Side-chain replacements in a nanobody against a Streptomyces DUF2867 protein

The target is a DUF2867 domain-containing protein from Streptomyces, possibly a single domain of it: MDATEIPTLPFIDEHTTTVEANAAAVWRELDALMHGARGFRVAVSTPGHELALVGHHPFSTYALIFHLDEATSGHTRLTAQTRARFPGRAGTLYRRLVIGTGGHALVVRHMLRRVRKRAPQGRGELRDQPPPTCRQSTT

The site combines largely hydrophobic helical surfaces with neighbouring strands and loops. The binder is a 116-residue nanobody with three binding loops, CDR1 to CDR3, and it starts as: EVQLQASGGGLVQAGGSLRLSCAASRSLPAGYPMGWYRQAPGKQRELVASILGNVYTNYPDSVKGRFAISRDNAENTVYLQMNSLKPEDTAVYYCNTYFGPFLEFWGQGTQVTVSS

Co-folded model of the target and the binder:
């Protein structure tokens, strides 16, 4: 799957957090975290702006897309969007067991929390940032 | 956090059989997706069996008909029956409970060595 095919995948959910670090620092931590992840191939890598990863297994074809937006100096909004297909009856059951139980959302929130804690910058490190916000597909 | 323990590996002659077990350290929802992977030295880790629910199984052509995945939902345990083993099946075998971007639930591997 190339980057132009990612929009063809149905939207699943989106999680957003604010990191008290500039986009370059957030990018470095995100890139390091995701370079070790299995089951992915990098489809888009635009340092400081977008990291899109794609993968597949028997029950799903999926993309995980990160966007970085430094609206305020030293503060970066980090958004993780999931898009996926769940083919057939097996895919439908997989979606219910993994997405419908909240398991996927917990893992994505854990990732975002890891980046938020590790992205150092000149403003210092904050340990008590608010949890990521969540937006889900209701279909 | 779930910990997965793969066991049952060993040394076996070509044509022989082994059964691997994967046990989770805590309960998972009944029918939760589970899979077996293997990795030979210098090669990428590859899927060899997956199960979802009690009936949705997948195998690559290289092991189809020789390997069978099954589960005991009450014991939260998944098995891999490996028959008609070949030297090319020699690898470390791993199990996991979740496919996709986060493979943090990978268990320790178990070595399978098939001699000719």
């Amino acid at each position: 799957m190339d980057a132009t095919e990612i929009p063809t995948l149905p939207f699943i959910d989106e999680h957003t957090t604010t990191v008290e670090a500039n986009a370059a620092a957030v990018w470095r931590e995100l890139d390091a975290l995701m370079h070790g992840a299995r089951g992915f191939r990098v489809a888009v890598s635009t340092p400081g702006h977008e990291l899109a990863l794609v993968g597949h297994h028997p029950f799903s074809t999926y993309a995980l897309i990160f966007h970085l937006d430094e609206a305020t100096s030293g503060h970066t909004r980090l958004t993780a969007q999931t898009r996926a297909r769940f083919p057939g009856r097996a895919g439908t059951l997989y979606r219910r067991l993994v997405i419908g139980t909240g398991g996927h959302a917990l893992v994505v929130r854990h990732m975002l929390r890891r980046v938020r804690k590790r992205a150092p910058q000149g403003r210092g490190e904050l340990r008590d940032q608010p949890p990521p916000t969540c937006r889900q597909s209701t279909t | 956090e779930v910990q997965l323990q793969a066991s049952g590996g060993g040394l076996v002659q070509a044509g022989g059989s082994l059964r691997l077990s994967c046990a989770a350290s805590r309960s998972l929802p009944a029918g939760y997706p589970m899979g077996w992977y293997r990795q030979a030295p210098g090669k990428q880790r590859e899927l060899v069996a997956s199960i979802l629910g009690n009936v949705y199984t997948n195998y690559p052509d290289s092991v189809k008909g020789r390997f069978a995945i099954s589960r005991d939902n009450a014991e939260n345990t998944v098995y891999l029956q490996m028959n008609s083993l070949k030297p090319e099946d020699t690898a470390v075998y791993y199990c996991n409970t979740y496919f996709g971007p986060f493979l943090e639930f990978w268990g320790q591997g178990t070595q399978v060595t098939v001699s000719s």

All structures and outcomes here are computed predictions, not laboratory measurements. Numbering runs sequentially along each chain, without an antibody scheme. Every replacement is in the binder, and each mutant is made from and compared with the working design, the best so far.

1. Problem: Tyr32 rests on target Leu97 and Val98, Ser50 meets target Phe59, and Tyr98 grazes target Tyr94 and Val98. How does a mutant with Tyr32Ile, Ser50Leu and Tyr98Ala compare with the working design? Solution: It probably underperforms and is set aside. No reliable bound arrangement emerges. Removing two aromatic rings may cost packing, but their effect cannot be separated from the change at position 50.

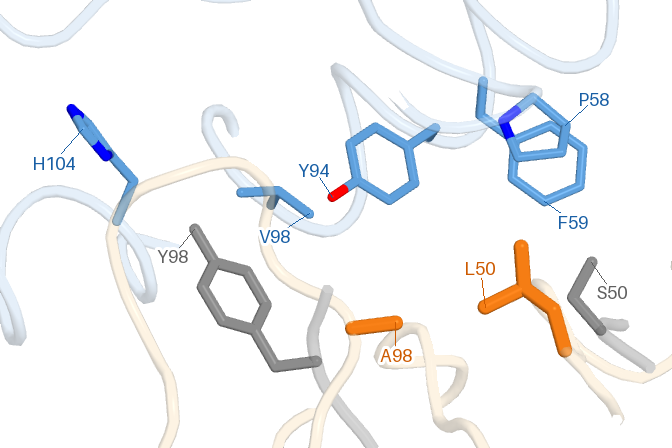
Tyr98Ala and Ser50Leu near target Pro58, Phe59, Tyr94 and Val98, with old side chains gray, new ones orange and target residues blue. Throughout, dashed lines are the polar contacts of just the one model drawn; the text goes by what most predictions agree on, which may be fewer bonds.

2. Problem: In CDR2, Ser50 contacts target Phe59, Ile51 brushes the same ring, and Asn58 lies against target Pro58. What do Ser50Leu, Ile51His and Asn58Met do to recognition? Solution: Predicted recognition suffers badly, and the starting design stays. The mutant's placement is uncertain, though longer side chains at 50 and 58 might crowd this target loop.

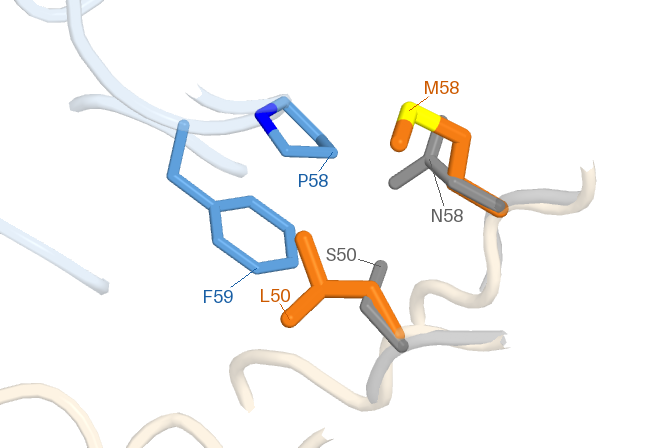
Asn58Met and Ser50Leu, overlaid on the earlier pose, beside target Pro58 and Phe59.

3. Problem: In CDR3, Tyr98 skims target Tyr94 and Val98, Pro101 meets target Tyr62, and Phe102 sits on target Val107 and Met111. How does binding shift, if at all, with Tyr98His, Pro101Trp and Phe102Tyr? Solution: Predicted binding shifts downward, so none is kept. New contacts cannot be trusted, but exchanging a rigid proline for bulky tryptophan could reshape the loop.

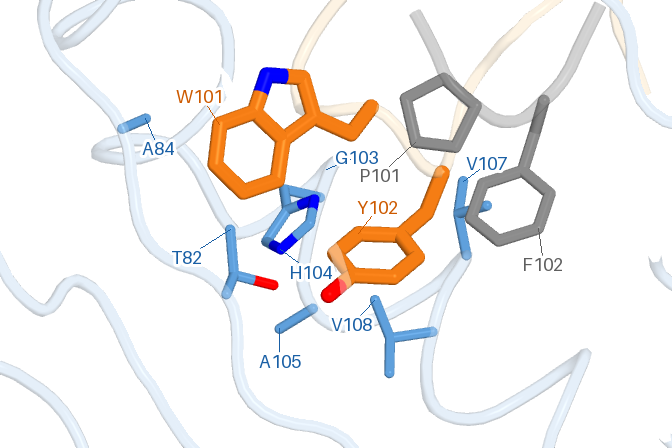
Pro101Trp and Phe102Tyr, overlaid on the earlier pose, near target Thr82, His104, Val107 and Val108.

4. Problem: Tyr56 lies across target Arg89, Ala90 and Leu93, while binder Gly53 and Glu104 lack lasting contacts. Could Gly53Gln, Tyr56Arg and Glu104Gln give a tighter hold? Solution: No, a looser hold is expected, and the mutant is dropped. It has no dependable placement. One possible cost is losing the tyrosine's fit against the target helix.

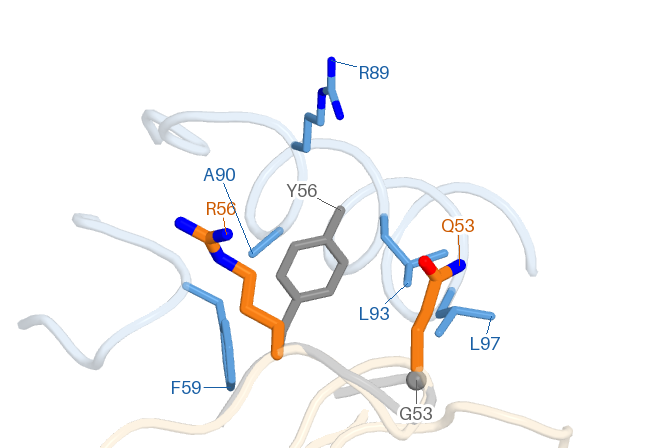
Tyr56Arg and Gly53Gln, overlaid on the earlier pose, near target Arg89, Ala90 and Leu93.

5. Problem: Tyr32 contacts target Leu97 and Val98, Leu52 nestles among target Phe59, Ala90, Leu93 and Tyr94, and Phe99 just reaches that same Tyr94. How does the binder fare with Tyr32Ile, Leu52Phe and Phe99Tyr? Solution: It probably falls far short of the working design, which stands. The complex is too uncertain to interpret, although the space around position 52 may suit leucine's particular shape.

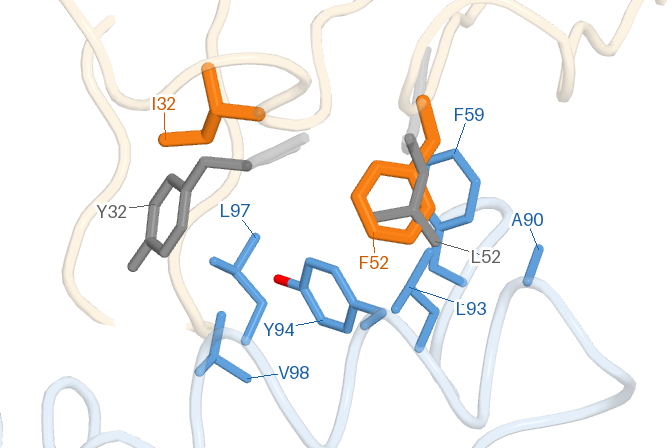
Leu52Phe and Tyr32Ile near target Phe59, Leu93, Tyr94, Leu97 and Val98.

6. Problem: Gly31 grazes target Leu97, Pro33 rests on target Tyr94 and Val98, and Gly100 brushes target His57. How do Gly31Ile, Pro33Val and Gly100Tyr affect recognition? Solution: Modelled recognition suffers, and nothing carries forward. No trustworthy contacts explain it. Glycine and proline have unusual backbone preferences, so replacing them may disturb the loops.

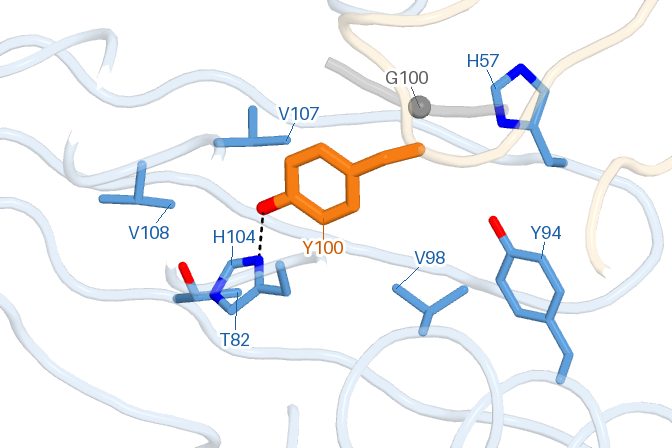
Gly100Tyr among target His57, Tyr94, Val98 and His104.

7. Problem: Tyr32 meets target Leu97 and Val98, Tyr56 covers target Arg89, Ala90 and Leu93, and Asn58 touches target Pro58. Does binding shift with Tyr32Asp, Tyr56Ser and Asn58Ile? Solution: Computed binding shifts sharply downward, leaving the working design in place. The mutant cannot be positioned reliably. Small polar residues are plausibly poor substitutes for rings lying on nonpolar surface.

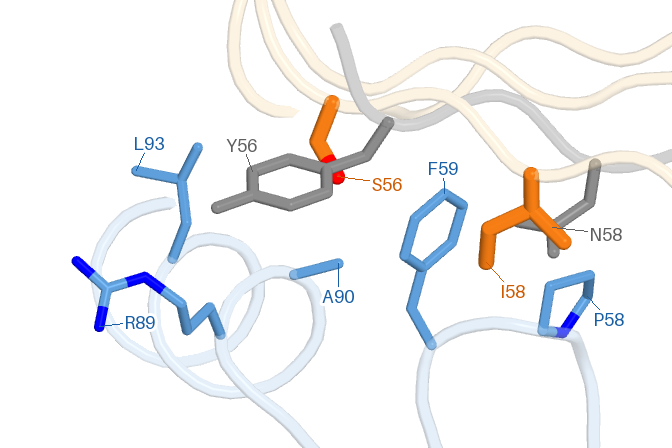
Tyr56Ser and Asn58Ile near target Pro58, Phe59, Arg89, Ala90 and Leu93.

8. Problem: Tyr32 leans on target Leu97 and Val98, Ser50 on target Phe59, and Phe102 on target Val107 and Met111. Could Tyr32Glu, Ser50Asn and Phe102Leu tighten the hold? Solution: No, the predicted hold is much looser, and the mutant is discarded. Its contacts are unclear. A charge beside hydrophobic target residues could be costly, so the leucine cannot be judged alone.

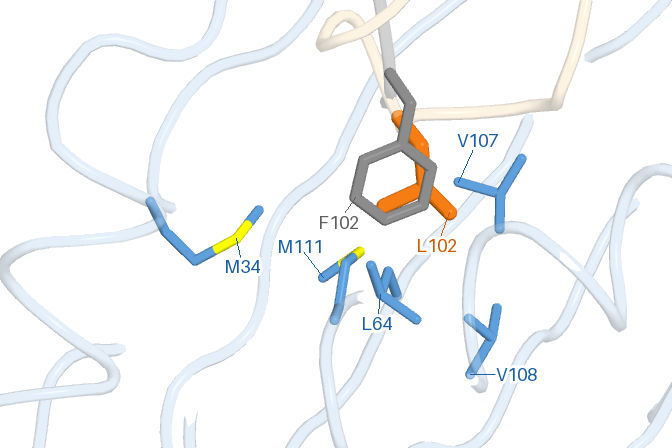
Phe102Leu near target Leu64, Val107, Val108 and Met111.

9. Problem: Tyr98 lightly touches target Tyr94 and Val98, Phe102 contacts target Val107 and Met111, and binder Glu104 has no consistent partner. How does a mutant with Tyr98Leu, Phe102Ile and Glu104Leu compare? Solution: It probably outperforms the working design, and it takes over that role. Leu98 settles against target His57 and Phe59, with a backbone hydrogen bond to target Tyr94. Ile102 keeps the old partners and adds target Leu64, while Leu104 reaches target Met111. Elsewhere, binder Tyr56, Phe99 and Phe105 gain target Phe59, Val98 and His110, respectively. The aliphatic side chains together seem to seat CDR3 more fully on the hydrophobic surface.

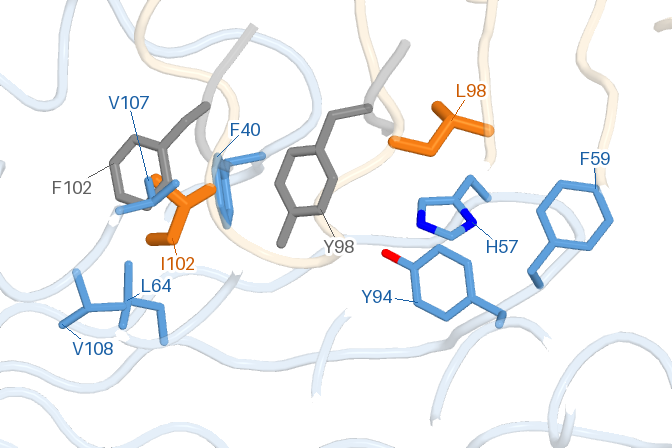
Phe102Ile and Tyr98Leu near target His57, Phe59, Leu64, Tyr94 and Val107.

10. Problem: Tyr56 now contacts target Phe59, Ala90 and Leu93, Asn58 meets target Pro58, and Ile102 sits among target Leu64, Val107 and Met111. What happens to recognition with Tyr56Lys, Asn58Ser and Ile102Trp? Solution: Recognition is predicted to suffer greatly, so the previous design stays. No convincing complex forms in the prediction. Tryptophan may be too large for isoleucine's place, and lysine lacks tyrosine's flat face.

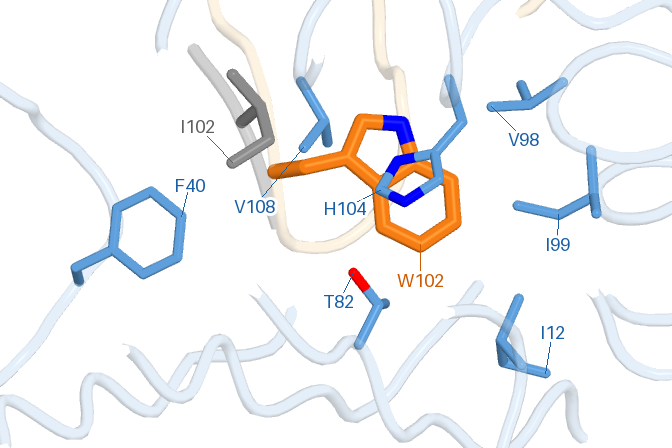
Ile102Trp, overlaid on the earlier pose, near target Phe40, Thr82, His104 and Val108.

11. Problem: Ala30 grazes target Leu97, Leu98 contacts target His57 and Phe59 with a backbone hydrogen bond to target Tyr94, and Leu104 meets target Met111. Which way, if either, does binding shift with Ala30Leu, Leu98Tyr and Leu104Glu? Solution: Predicted binding shifts upward, making this the working design. Leu30 still only grazes target Leu97. The restored Tyr98 lies against target His57, Pro58 and Tyr94, and the restored Glu104 skims target Arg38, Gly39 and His57. Binder Pro33 trades target Val98 for Phe59, and binder Ser50 and Leu103 gain target Pro58 and Val107, respectively. Tyr56 loses target Phe59, and Asn58 loses target Pro58. The leucines at 98 and 104 thus appear dispensable, though these mixed changes do not clearly explain the gain.

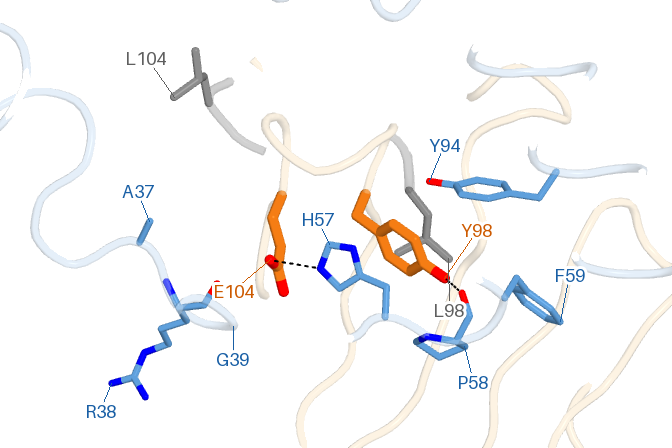
Leu98Tyr and Leu104Glu near target Arg38, Gly39, His57, Pro58 and Tyr94.

12. Problem: Leu52 sits among target Phe59, Ala90, Leu93 and Tyr94, Tyr98 meets target His57, Pro58 and Tyr94, and Gly100 has a backbone hydrogen bond to target Tyr94. Could Leu52Tyr, Tyr98Gln and Gly100Asn strengthen the hold? Solution: No, the modelled hold is far looser, and none is kept. Tyr52 exchanges target Ala90 for Leu97. Gln98 retains only target His57, adding a backbone hydrogen bond to it. Asn100 hydrogen-bonds to target His104, which binder Pro101 releases. Further hydrogen bonds link binder Phe99 to target Tyr94 and binder Glu104 to target Arg38. These polar links apparently fail to repay the altered packing, perhaps because polar groups must shed water to form them.

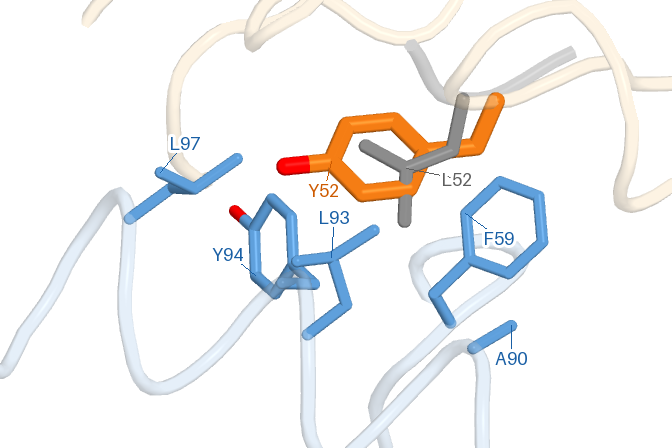
Leu52Tyr among target Phe59, Ala90, Leu93, Tyr94 and Leu97.

13. Problem: Ile51 brushes target Phe59, Tyr56 covers target Arg89, Ala90 and Leu93, and Tyr98 contacts target His57, Pro58 and Tyr94. How does the binder perform with Ile51Glu, Tyr56Glu and Tyr98Thr? Solution: It probably underperforms by a wide margin and is set aside. Its position on the target is unresolved. Removing two rings while adding two charges likely suits this mostly nonpolar site poorly.

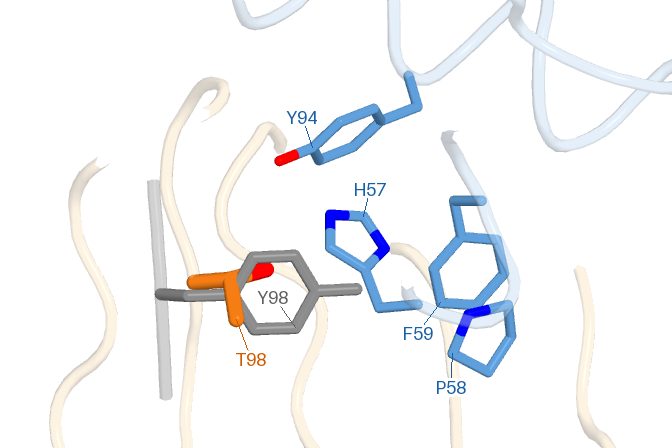
Tyr98Thr beside target His57, Pro58, Phe59 and Tyr94.

14. Problem: Leu30 just reaches target Leu97, Tyr56 rests on target Arg89, Ala90 and Leu93, and Tyr98 on target His57, Pro58 and Tyr94. How does recognition respond to Leu30Val, Tyr56Phe and Tyr98Val? Solution: Computed recognition suffers heavily, and the working design stands. Val30 has no lasting contact, while Phe56 keeps tyrosine's partners. Val98 meets target His57 and Phe59, with a backbone hydrogen bond to target Tyr94. Binder Tyr32 and Pro33 gain target Val98, and Asn58 regains target Pro58, but binder Ser50, Phe99 and Ile102 lose target Pro58, Gly103 and Leu64, respectively. Since Val98 mirrors the contacts of the tolerated Leu98, the cost may lie in how the rest of CDR3 sits.

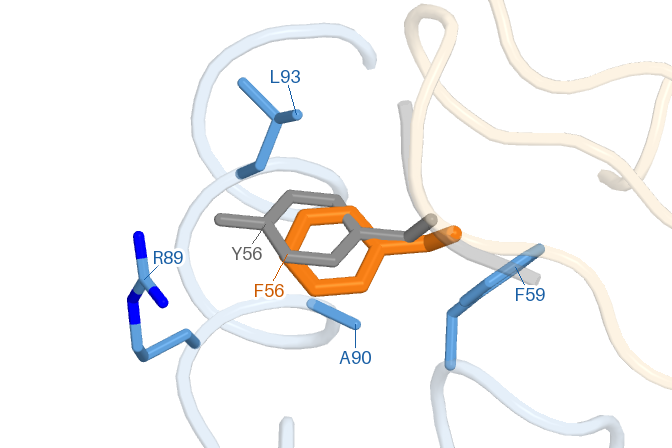
Tyr56Phe beside target Phe59, Arg89, Ala90 and Leu93.

15. Problem: Ser50 contacts target Pro58 and Phe59, Leu52 lies among target Phe59, Ala90, Leu93 and Tyr94, and Glu104 skims target Arg38, Gly39 and His57. How does binding shift, if at all, with Ser50Met, Leu52Ile and Glu104Asp? Solution: Expected binding shifts steeply downward, and the mutant is dropped. Without a credible placement the cause is open, but extra bulk at 50 or different branching at 52 could spoil the fit around target Phe59.

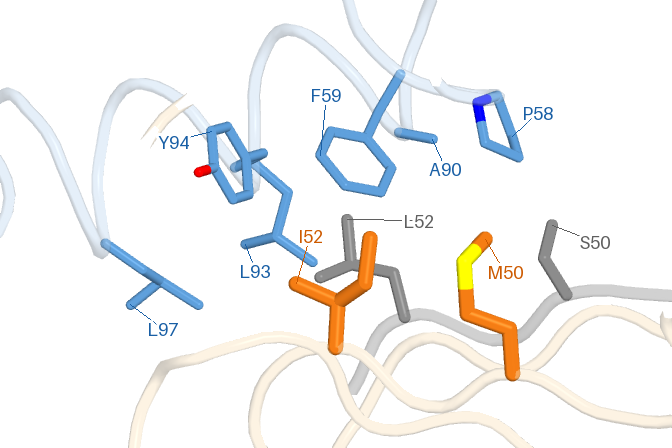
Leu52Ile and Ser50Met near target Pro58, Phe59, Leu93 and Tyr94.

The best design overall is mutant 11, predicted to be far better than the start, with moderate confidence in its interface. Its net replacements are Ala30Leu and Phe102Ile: EVQLQASGGGLVQAGGSLRLSCAASRSLPLGYPMGWYRQAPGKQRELVASILGNVYTNYPDSVKGRFAISRDNAENTVYLQMNSLKPEDTAVYYCNTYFGPILEFWGQGTQVTVSS

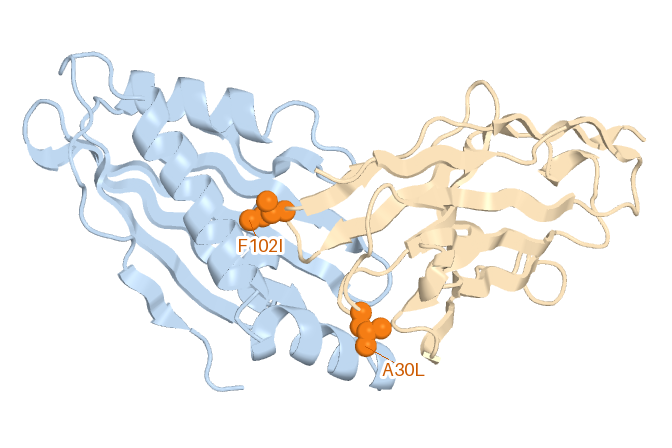
The whole final complex, with the target pale blue, the binder pale orange, and Ala30Leu and Phe102Ile as orange spheres.

The predictions favor a CDR3 that fits closely against the target's hydrophobic surface. Isoleucine at 102 reaches target Leu64, Val107, Val108 and Met111. It appears in both improved designs, though neither it nor the peripheral Leu30 is tested alone. Nonpolar Phe99, Pro101 and Leu103 extend the binder's footprint, and Gly100 supplies a backbone hydrogen bond to target Tyr94. Position 98 appears to want a sizeable packing residue, tyrosine or leucine, against target His57.

In CDR2, they favor small Ser50 beside target Pro58 and Phe59, Leu52 between target Phe59 and the helix, and Tyr56 over target Arg89, Ala90 and Leu93. Binder Pro33 adds contact with target Phe59 and Tyr94, while framework Leu47 and Trp106 meet target Pro58 and Arg38, respectively.

Because replacements always come in groups, the warnings are tentative. The predictions disfavor enlarging binder positions 50 or 100, putting small or strongly polar residues at 98 or bulky rings at 102, and replacing Tyr32, Leu52 or Tyr56. Above all, they discourage trading fitted nonpolar contact for charges or extra hydrogen bonds.